Fitting a nanobody to an Asp23/Gls24 family stress protein

The chemical problem at this site is a mixed surface. Nonpolar side chains from two helices lie beside acidic residues, a stretch of strand and a threonine-bearing loop, so a binder has to bury greasy patches without stranding the polar groups around them. The target is an Asp23/Gls24 family envelope stress response protein from Actinomycetes, possibly just one domain of it, and the binder is a nanobody. All structures and binding effects here are computed, with nothing measured.

Target sequence: MAEQPGKQQTATPADIVAEAVGSVPGVAGLHSGMFGEVGTYLPGRRVSGVRLSEGVTEVHVTLHFGAPVRQTAAQIRDVVATMVGGRVDVTVEDVVAPGYELDTEGSSRA

Starting nanobody: QVQLVESGGGLVQAGGSLRLSCAASGSISSILIMGWYRQAPGKQRELVAAIALNGTTKYADSVKGRFTLSRDNAKNTVYLQMNSLKPEDTAVYYCNVWTWGDYWGQGTQVTVSS

Modelled complex:
């Protein structure tokens, strides 16, 4: 037996795509889809909003209010394609007010 | 069909440095993501650092500012410069490459003594 039993988990493609997408101006975060269906399973956790299959990467995002939707989606596509190649399908699921990260229980609007 | 050759591990005193290398070869059209994982005894294997074809990097929080990952696309080789090493960095370090499937090195021991 040449293989080690601890090698079945891999987070690297989904994690690196998610981090890059989250760094695109106008992106508030990754979104797991209307029913939580978009993500990559990992031991003890899940990378929301990224699904990789051979030749196709699916990315689902929430944008900040006022972000130019078409231009932001195009930038996400370009970044991800330069990283992992193939077709990149970007879905904008939601738009949130500035300061979303601080909005754990309700709206960040006063 | 990807073969990975790791080098650079060993024993070093705390505060010291090591440089890991991993060269990939074989039947591959493009290596999209390269990086390093590590596993200490009794712990789960964890990501240390990964770098995409375009140079985008991700680091574990515990190594940010101390470790630097780089790649040479012409040689399909990834380098991990590990500075300011701590005993907590002691682990087997595994090279990983991704090209629509994962490939793993055999692992190299890094031991950081007090």
């Amino acid at each position: 037996m040449a293989e080690q039993p601890g090698k079945q988990q891999t987070a690297t493609p989904a994690d690196i795509v998610a981090e890059a997408v989250g760094s695109v101006p106008g992106v508030a975060g990754l979104h797991s889809g209307m029913f939580g269906e978009v993500g990559t399973y990992l031991p003890g956790r899940r990378v929301s909003g990224v699904r990789l299959s051979e030749g196709v990467t699916e990315v689902h995002v929430t944008l900040h209010f006022g972000a130019p939707v078409r231009q932001t989606a195009a930038q996400i596509r370009d970044v991800v394609a330069t990283m992992v190649g193939g077709r990149v399908d970007v879905t904008v699921e939601d738009v949130v007010a500035p300061g979303y990260e601080l909005d754990t229980e309700g709206s960040s609007r006063a | 069909q990807v073969q990975l050759v790791e080098s650079g591990g060993g024993l070093v005193q705390a505060g010291g440095s090591l440089r890991l290398s991993c060269a990939a070869s074989g039947s591959i059209s493009s290596i999209l993501i390269m990086g390093w994982y590590r596993q200490a005894p009794g712990k789960q294997r964890e990501l240390v650092a990964a770098i995409a074809l375009n140079g985008t990097t991700k680091y574990a929080d515990s190594v940010k500012g101390r470790f630097t990952l780089s790649r040479d696309n012409a040689k399909n080789t990834v380098y991990l410069q590990m500075n300011s090493l701590k005993p907590e960095d002691t682990a087997v370090y595994y090279c990983n490459v991704w090209t629509w499937g994962d490939y793993w090195g055999q692992g190299t021991q890094v031991t950081v003594s007090s």

Numbering runs sequentially along each chain, with no antibody scheme. Each variant carries one swap in the nanobody and is compared with the parent, meaning the best design up to that point.

The L53V swap, in CDR2, is predicted to compromise affinity severely. The nanobody's Leu53 only grazes target Thr82 and Met83, yet with valine the model cannot place the binder reliably. Such light contacts don't explain so large a loss.

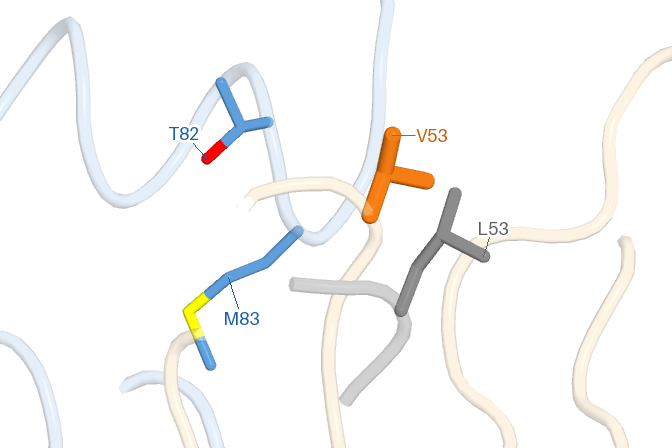
L53V near target Thr82 and Met83, with the old side chain gray, the new one orange and target residues blue. Dashes in these pictures mark polar contacts in a single prediction; a bond that most other predictions lack is treated as absent in the text.

Owing to L53D, the modelled complex weakens drastically. Putting a carboxylate in place of the same leucine also leaves no dependable binding mode. Since a nonpolar and a charged replacement both fare badly, leucine may help shape CDR2, though that is only an inference.

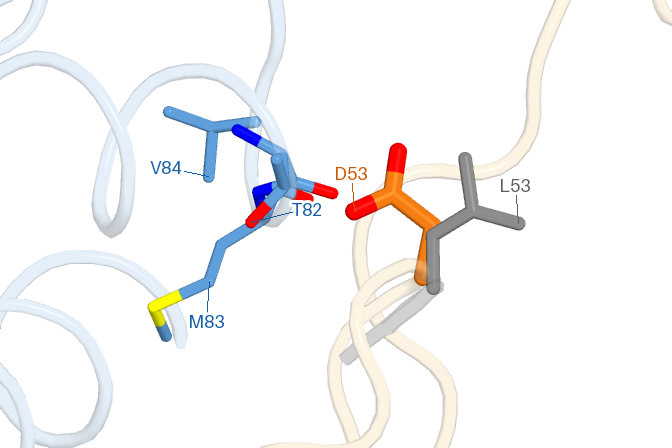
L53D overlaid on the parent's pose, with target Thr82, Met83 and Val84.

Against the parent, I33N likely loses on binding, by a wide margin. Ile33 in CDR1 rests against target Pro13, Ile16 and Val84, and the asparagine variant has no trustworthy placement. An amide in that nonpolar cluster would presumably give up water without finding hydrogen-bond partners.

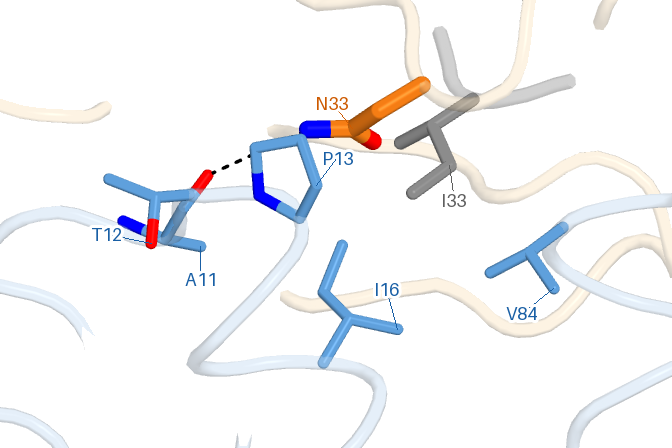
I33N with target Ala11, Thr12, Pro13, Ile16 and Val84.

The predicted grip of the T56F variant on the target tightens. Thr56 in CDR2 touches only target Met83, whereas phenylalanine also reaches Ile16, Glu19 and Ala20. The ring spans the two helices, probably burying surface that threonine is too short to cover. This variant becomes the parent.

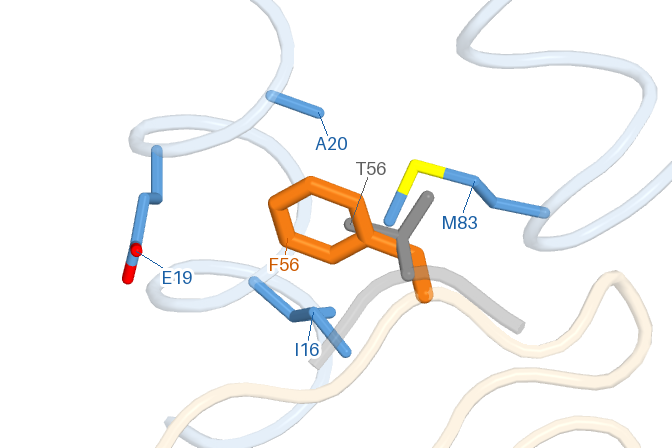
T56F with target Ile16, Glu19, Ala20 and Met83.

Computed for W98N: much weaker binding to the target. Trp98 in CDR3 lies against target Pro13 and Val84, and with asparagine the model finds no convincing complex. A small polar group is probably a poor substitute for a broad ring over proline and valine.

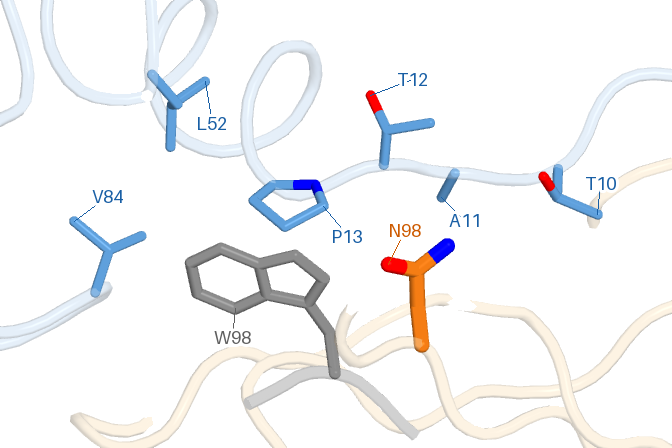
W98N with target Thr10, Ala11, Thr12, Pro13, Leu52 and Val84.

With N54H, the modelled complex seems far more loosely bound. Asn54 in CDR2 hydrogen-bonds to target Thr82 and nestles against both it and Met83. The histidine variant cannot be positioned with any certainty. Histidine can form hydrogen bonds too, so the trouble may be its greater bulk and different geometry.

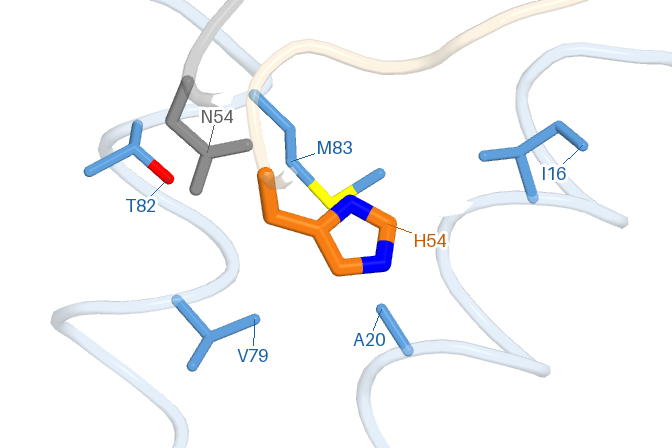
N54H with target Ile16, Ala20, Val79, Thr82 and Met83.

The L32Y swap boosts predicted affinity. Leu32 in CDR1 contacts only target Val84, while tyrosine extends across Met83, Val84 and Gly85, where the helix ends. Glycine has no side chain, which plausibly lets a flat ring lie close to the backbone. The nanobody's Lys58 loses its contact with target Ile16, but the variant still comes out ahead, and Tyr32 joins Phe56 in the parent.

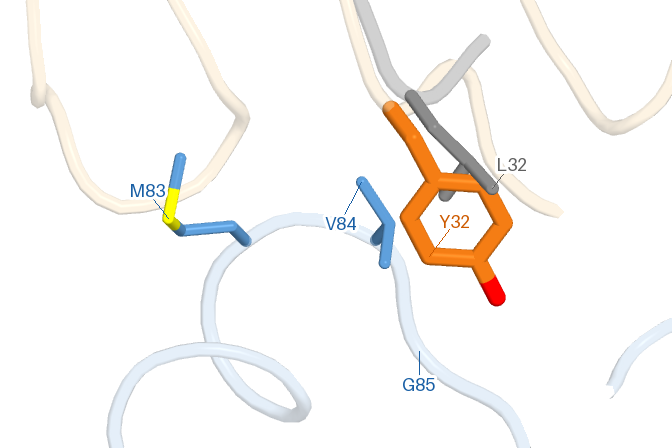
L32Y with target Met83, Val84 and Gly85.

Owing to F56E, the complex is expected to weaken sharply. The ring covering target Ile16, Glu19, Ala20 and Met83 is gone, and no reliable arrangement emerges. Glutamate would bring a charge onto mostly nonpolar surface, next to the like charge of Glu19, and either could be costly.

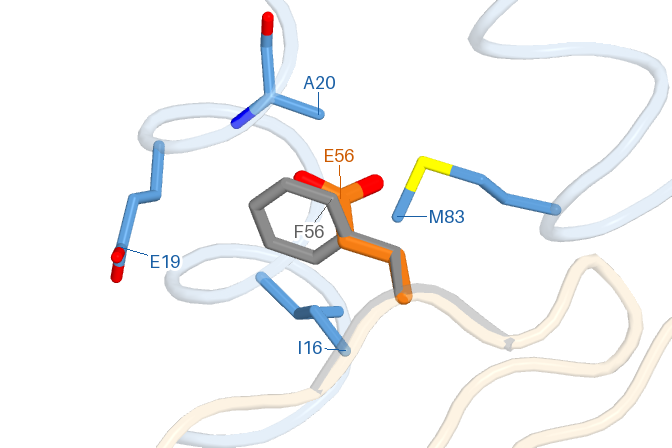
F56E overlaid on the parent's pose, with target Ile16, Glu19, Ala20 and Met83.

Against the parent, N96Y likely wins on binding. Asn96, at the base of CDR3, makes no lasting contact. Tyrosine reaches target Thr10 and Thr12 and hydrogen-bonds to Thr10. Elsewhere on the nanobody, Asp102 gains a hydrogen bond to the Thr10 backbone, Trp104 settles against Thr10, and Lys58 regains target Ile16. The larger side chain seems to fill a gap and help seat the target's loop. Tyr96 is carried forward.

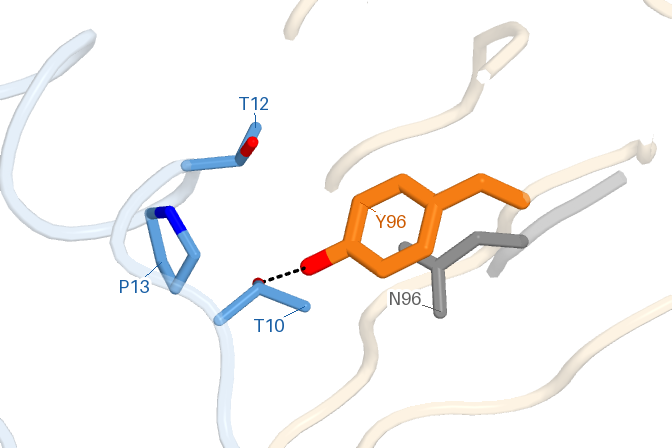
N96Y with target Thr10, Thr12 and Pro13.

The modelled grip of the K58Y variant loosens. Lys58 in CDR2 lies along target Asp15, Ile16 and Glu19 and forms a salt bridge with Glu19. Tyrosine still touches Ile16 and Glu19 but cannot pair charges. The hydrogen bonds from the nanobody's Tyr96 and Asp102 to target Thr10 also disappear, so the missing charge may be only part of the cost.

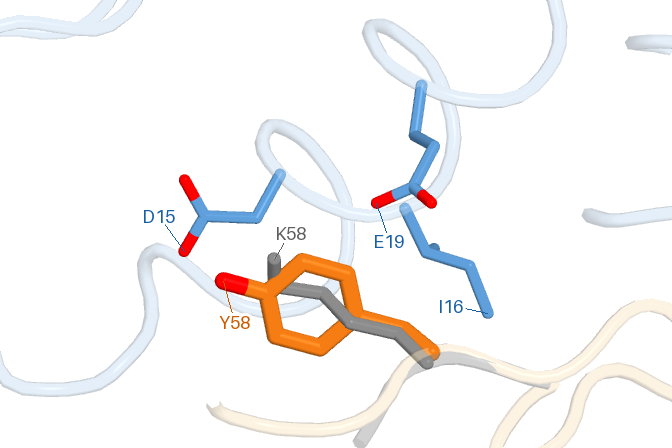
K58Y with target Asp15, Ile16 and Glu19.

Computed for W98L: a steep drop in binding to the target. In the current parent, Trp98 contacts target Pro13, Leu52 and Val84, and leucine leaves the model without a credible fit. Taken with the asparagine result, this suggests that the position needs tryptophan's size and shape as well as its hydrophobicity.

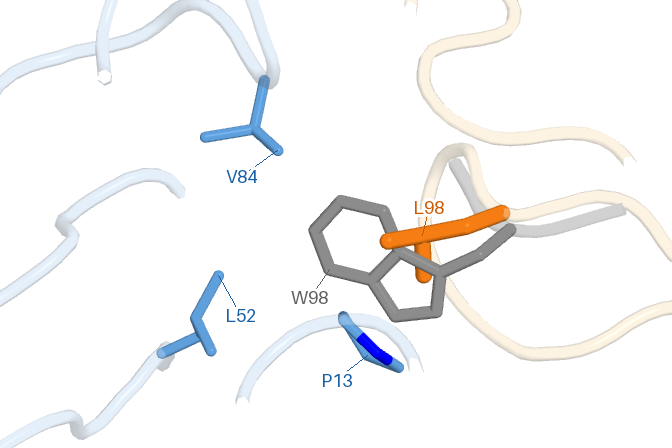
W98L overlaid on the parent's pose, with target Pro13, Leu52 and Val84.

With I33V, the predicted complex seems about as tightly bound. Ile33 now sits against target Pro13 and Val84, while the shorter valine merely brushes Thr12, Ile16 and Val84. Given the asparagine result, staying nonpolar and branched appears to matter more here than close packing. The parent keeps isoleucine.

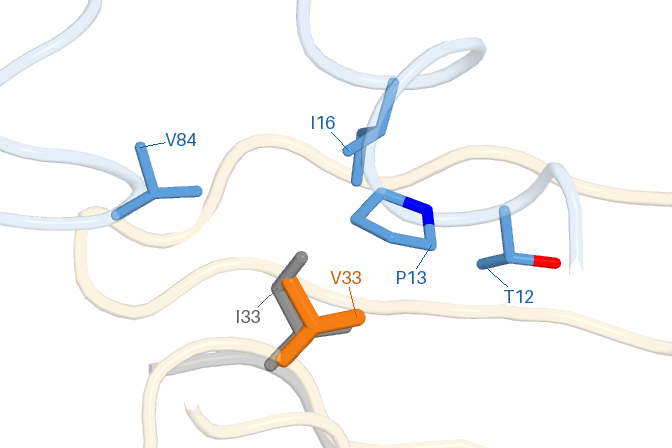
I33V with target Thr12, Pro13, Ile16 and Val84.

The Y96W swap leaves predicted affinity roughly unchanged. Tryptophan gives up tyrosine's hydrogen bond to target Thr10, keeps the packing against Thr10 and Thr12, and adds Pro13. The nanobody's Asp102 also picks up a further hydrogen bond to Thr10. These changes may offset each other, and either large aromatic seems to serve. Tyrosine stays.

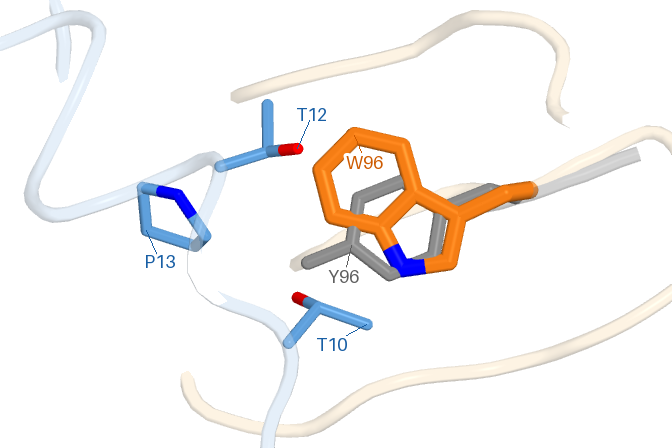
Y96W with target Thr10, Thr12 and Pro13.

With K58R, the modelled complex holds about as well as before. Arginine keeps lysine's salt bridge to target Glu19 and adds one to Asp15, though it no longer packs against Glu19. The nanobody's Asp102 again gains a hydrogen bond to target Thr10. Alongside the tyrosine result, this suggests that positive charge is useful but an extra ion pair adds little, perhaps because water competes for it. Lysine is retained.

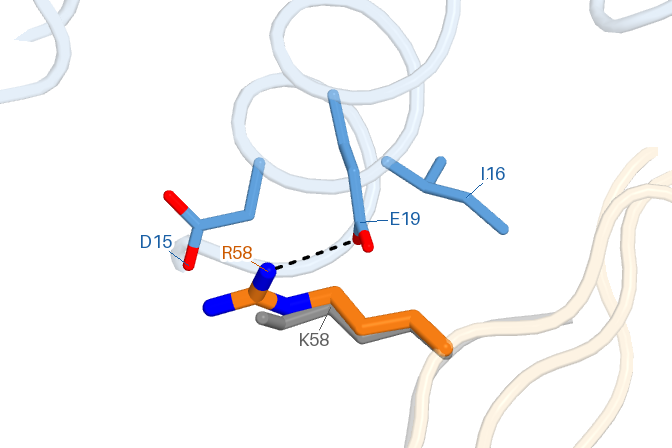
K58R with target Asp15, Ile16 and Glu19.

Against the parent, N54F likely loses heavily on binding. Asn54 holds target Thr82 through hydrogen bonds, including one between the two backbones, and also touches Met83. Phenylalanine keeps only packing against Thr82, and the bonds from the nanobody's Tyr96 and Asp102 to target Thr10 vanish as well. As with histidine, a ring seems ill suited to this close polar fit.

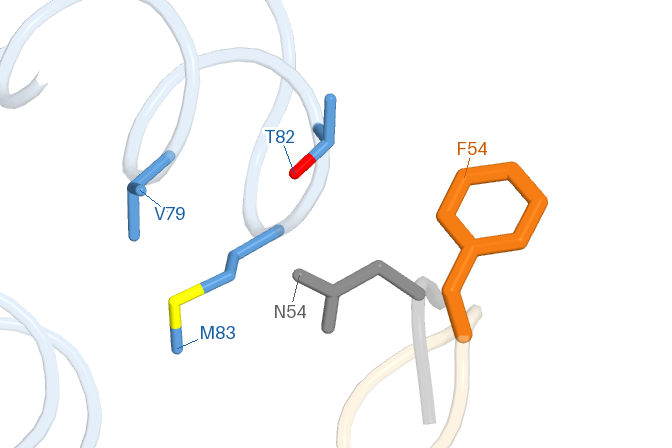
N54F with target Val79, Thr82 and Met83.

The predicted grip of the D102Q variant neither tightens nor loosens appreciably. Asp102 in CDR3 hydrogen-bonds to the backbone of target Thr10, and the longer glutamine bonds to the backbone of both Gln8 and Thr10. The negative charge therefore looks dispensable, and the extra reach brings no clear gain. Aspartate remains.

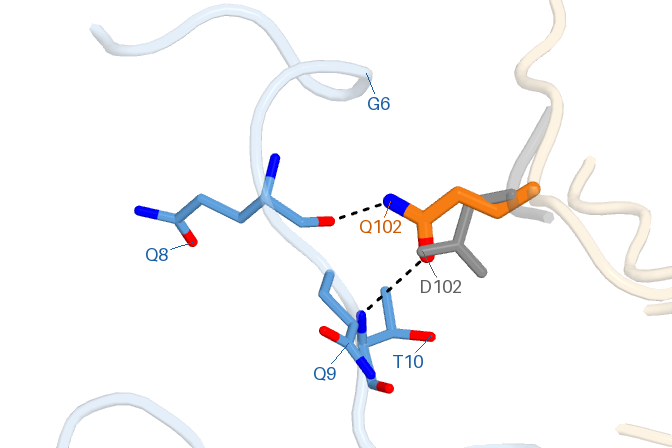
D102Q with target Gly6, Gln8, Gln9 and Thr10.

The best design overall combines T56F, L32Y and N96Y. It is predicted to bind far better than the starting nanobody, and its modelled interface is well defined.

Final nanobody: QVQLVESGGGLVQAGGSLRLSCAASGSISSIYIMGWYRQAPGKQRELVAAIALNGFTKYADSVKGRFTLSRDNAKNTVYLQMNSLKPEDTAVYYCYVWTWGDYWGQGTQVTVSS

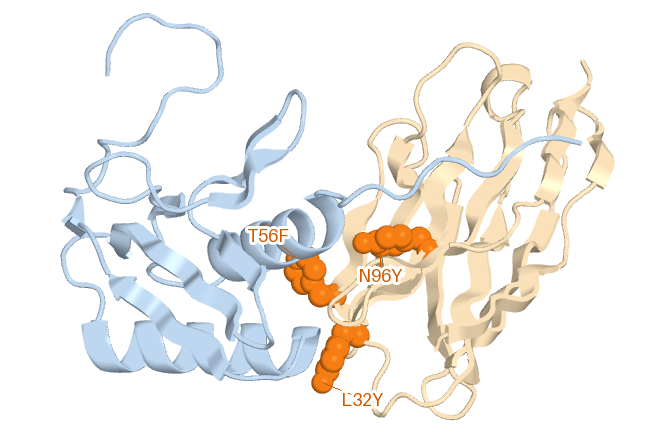
The final complex, with the target pale blue, the nanobody pale orange and the side chains that differ from the start as orange spheres.

What the predictions favor against this target is broad aromatic coverage with a few well-placed polar groups. On the nanobody, that means Phe56 across target Ile16, Ala20 and Met83, Tyr32 over target Val84 and Gly85, and tyrosine or tryptophan at 96 against target Thr10 and Thr12. Trp98 and a branched nonpolar residue at 33 cover the patch around target Pro13 and Val84. The nanobody's Trp100 lies along the target's Leu52 to Val56 stretch, though no swap tests its importance.

For the polar contacts, the predictions favor binder Asn54 against target Thr82, lysine or arginine at 58 facing target Glu19, and aspartate or glutamine at 102 for the loop backbone. They argue against asparagine at binder position 33, smaller residues at 98, a negative charge at 56, rings at 54 and an uncharged aromatic at 58. The nanobody's Leu53 is also best left alone, however little of the target it touches.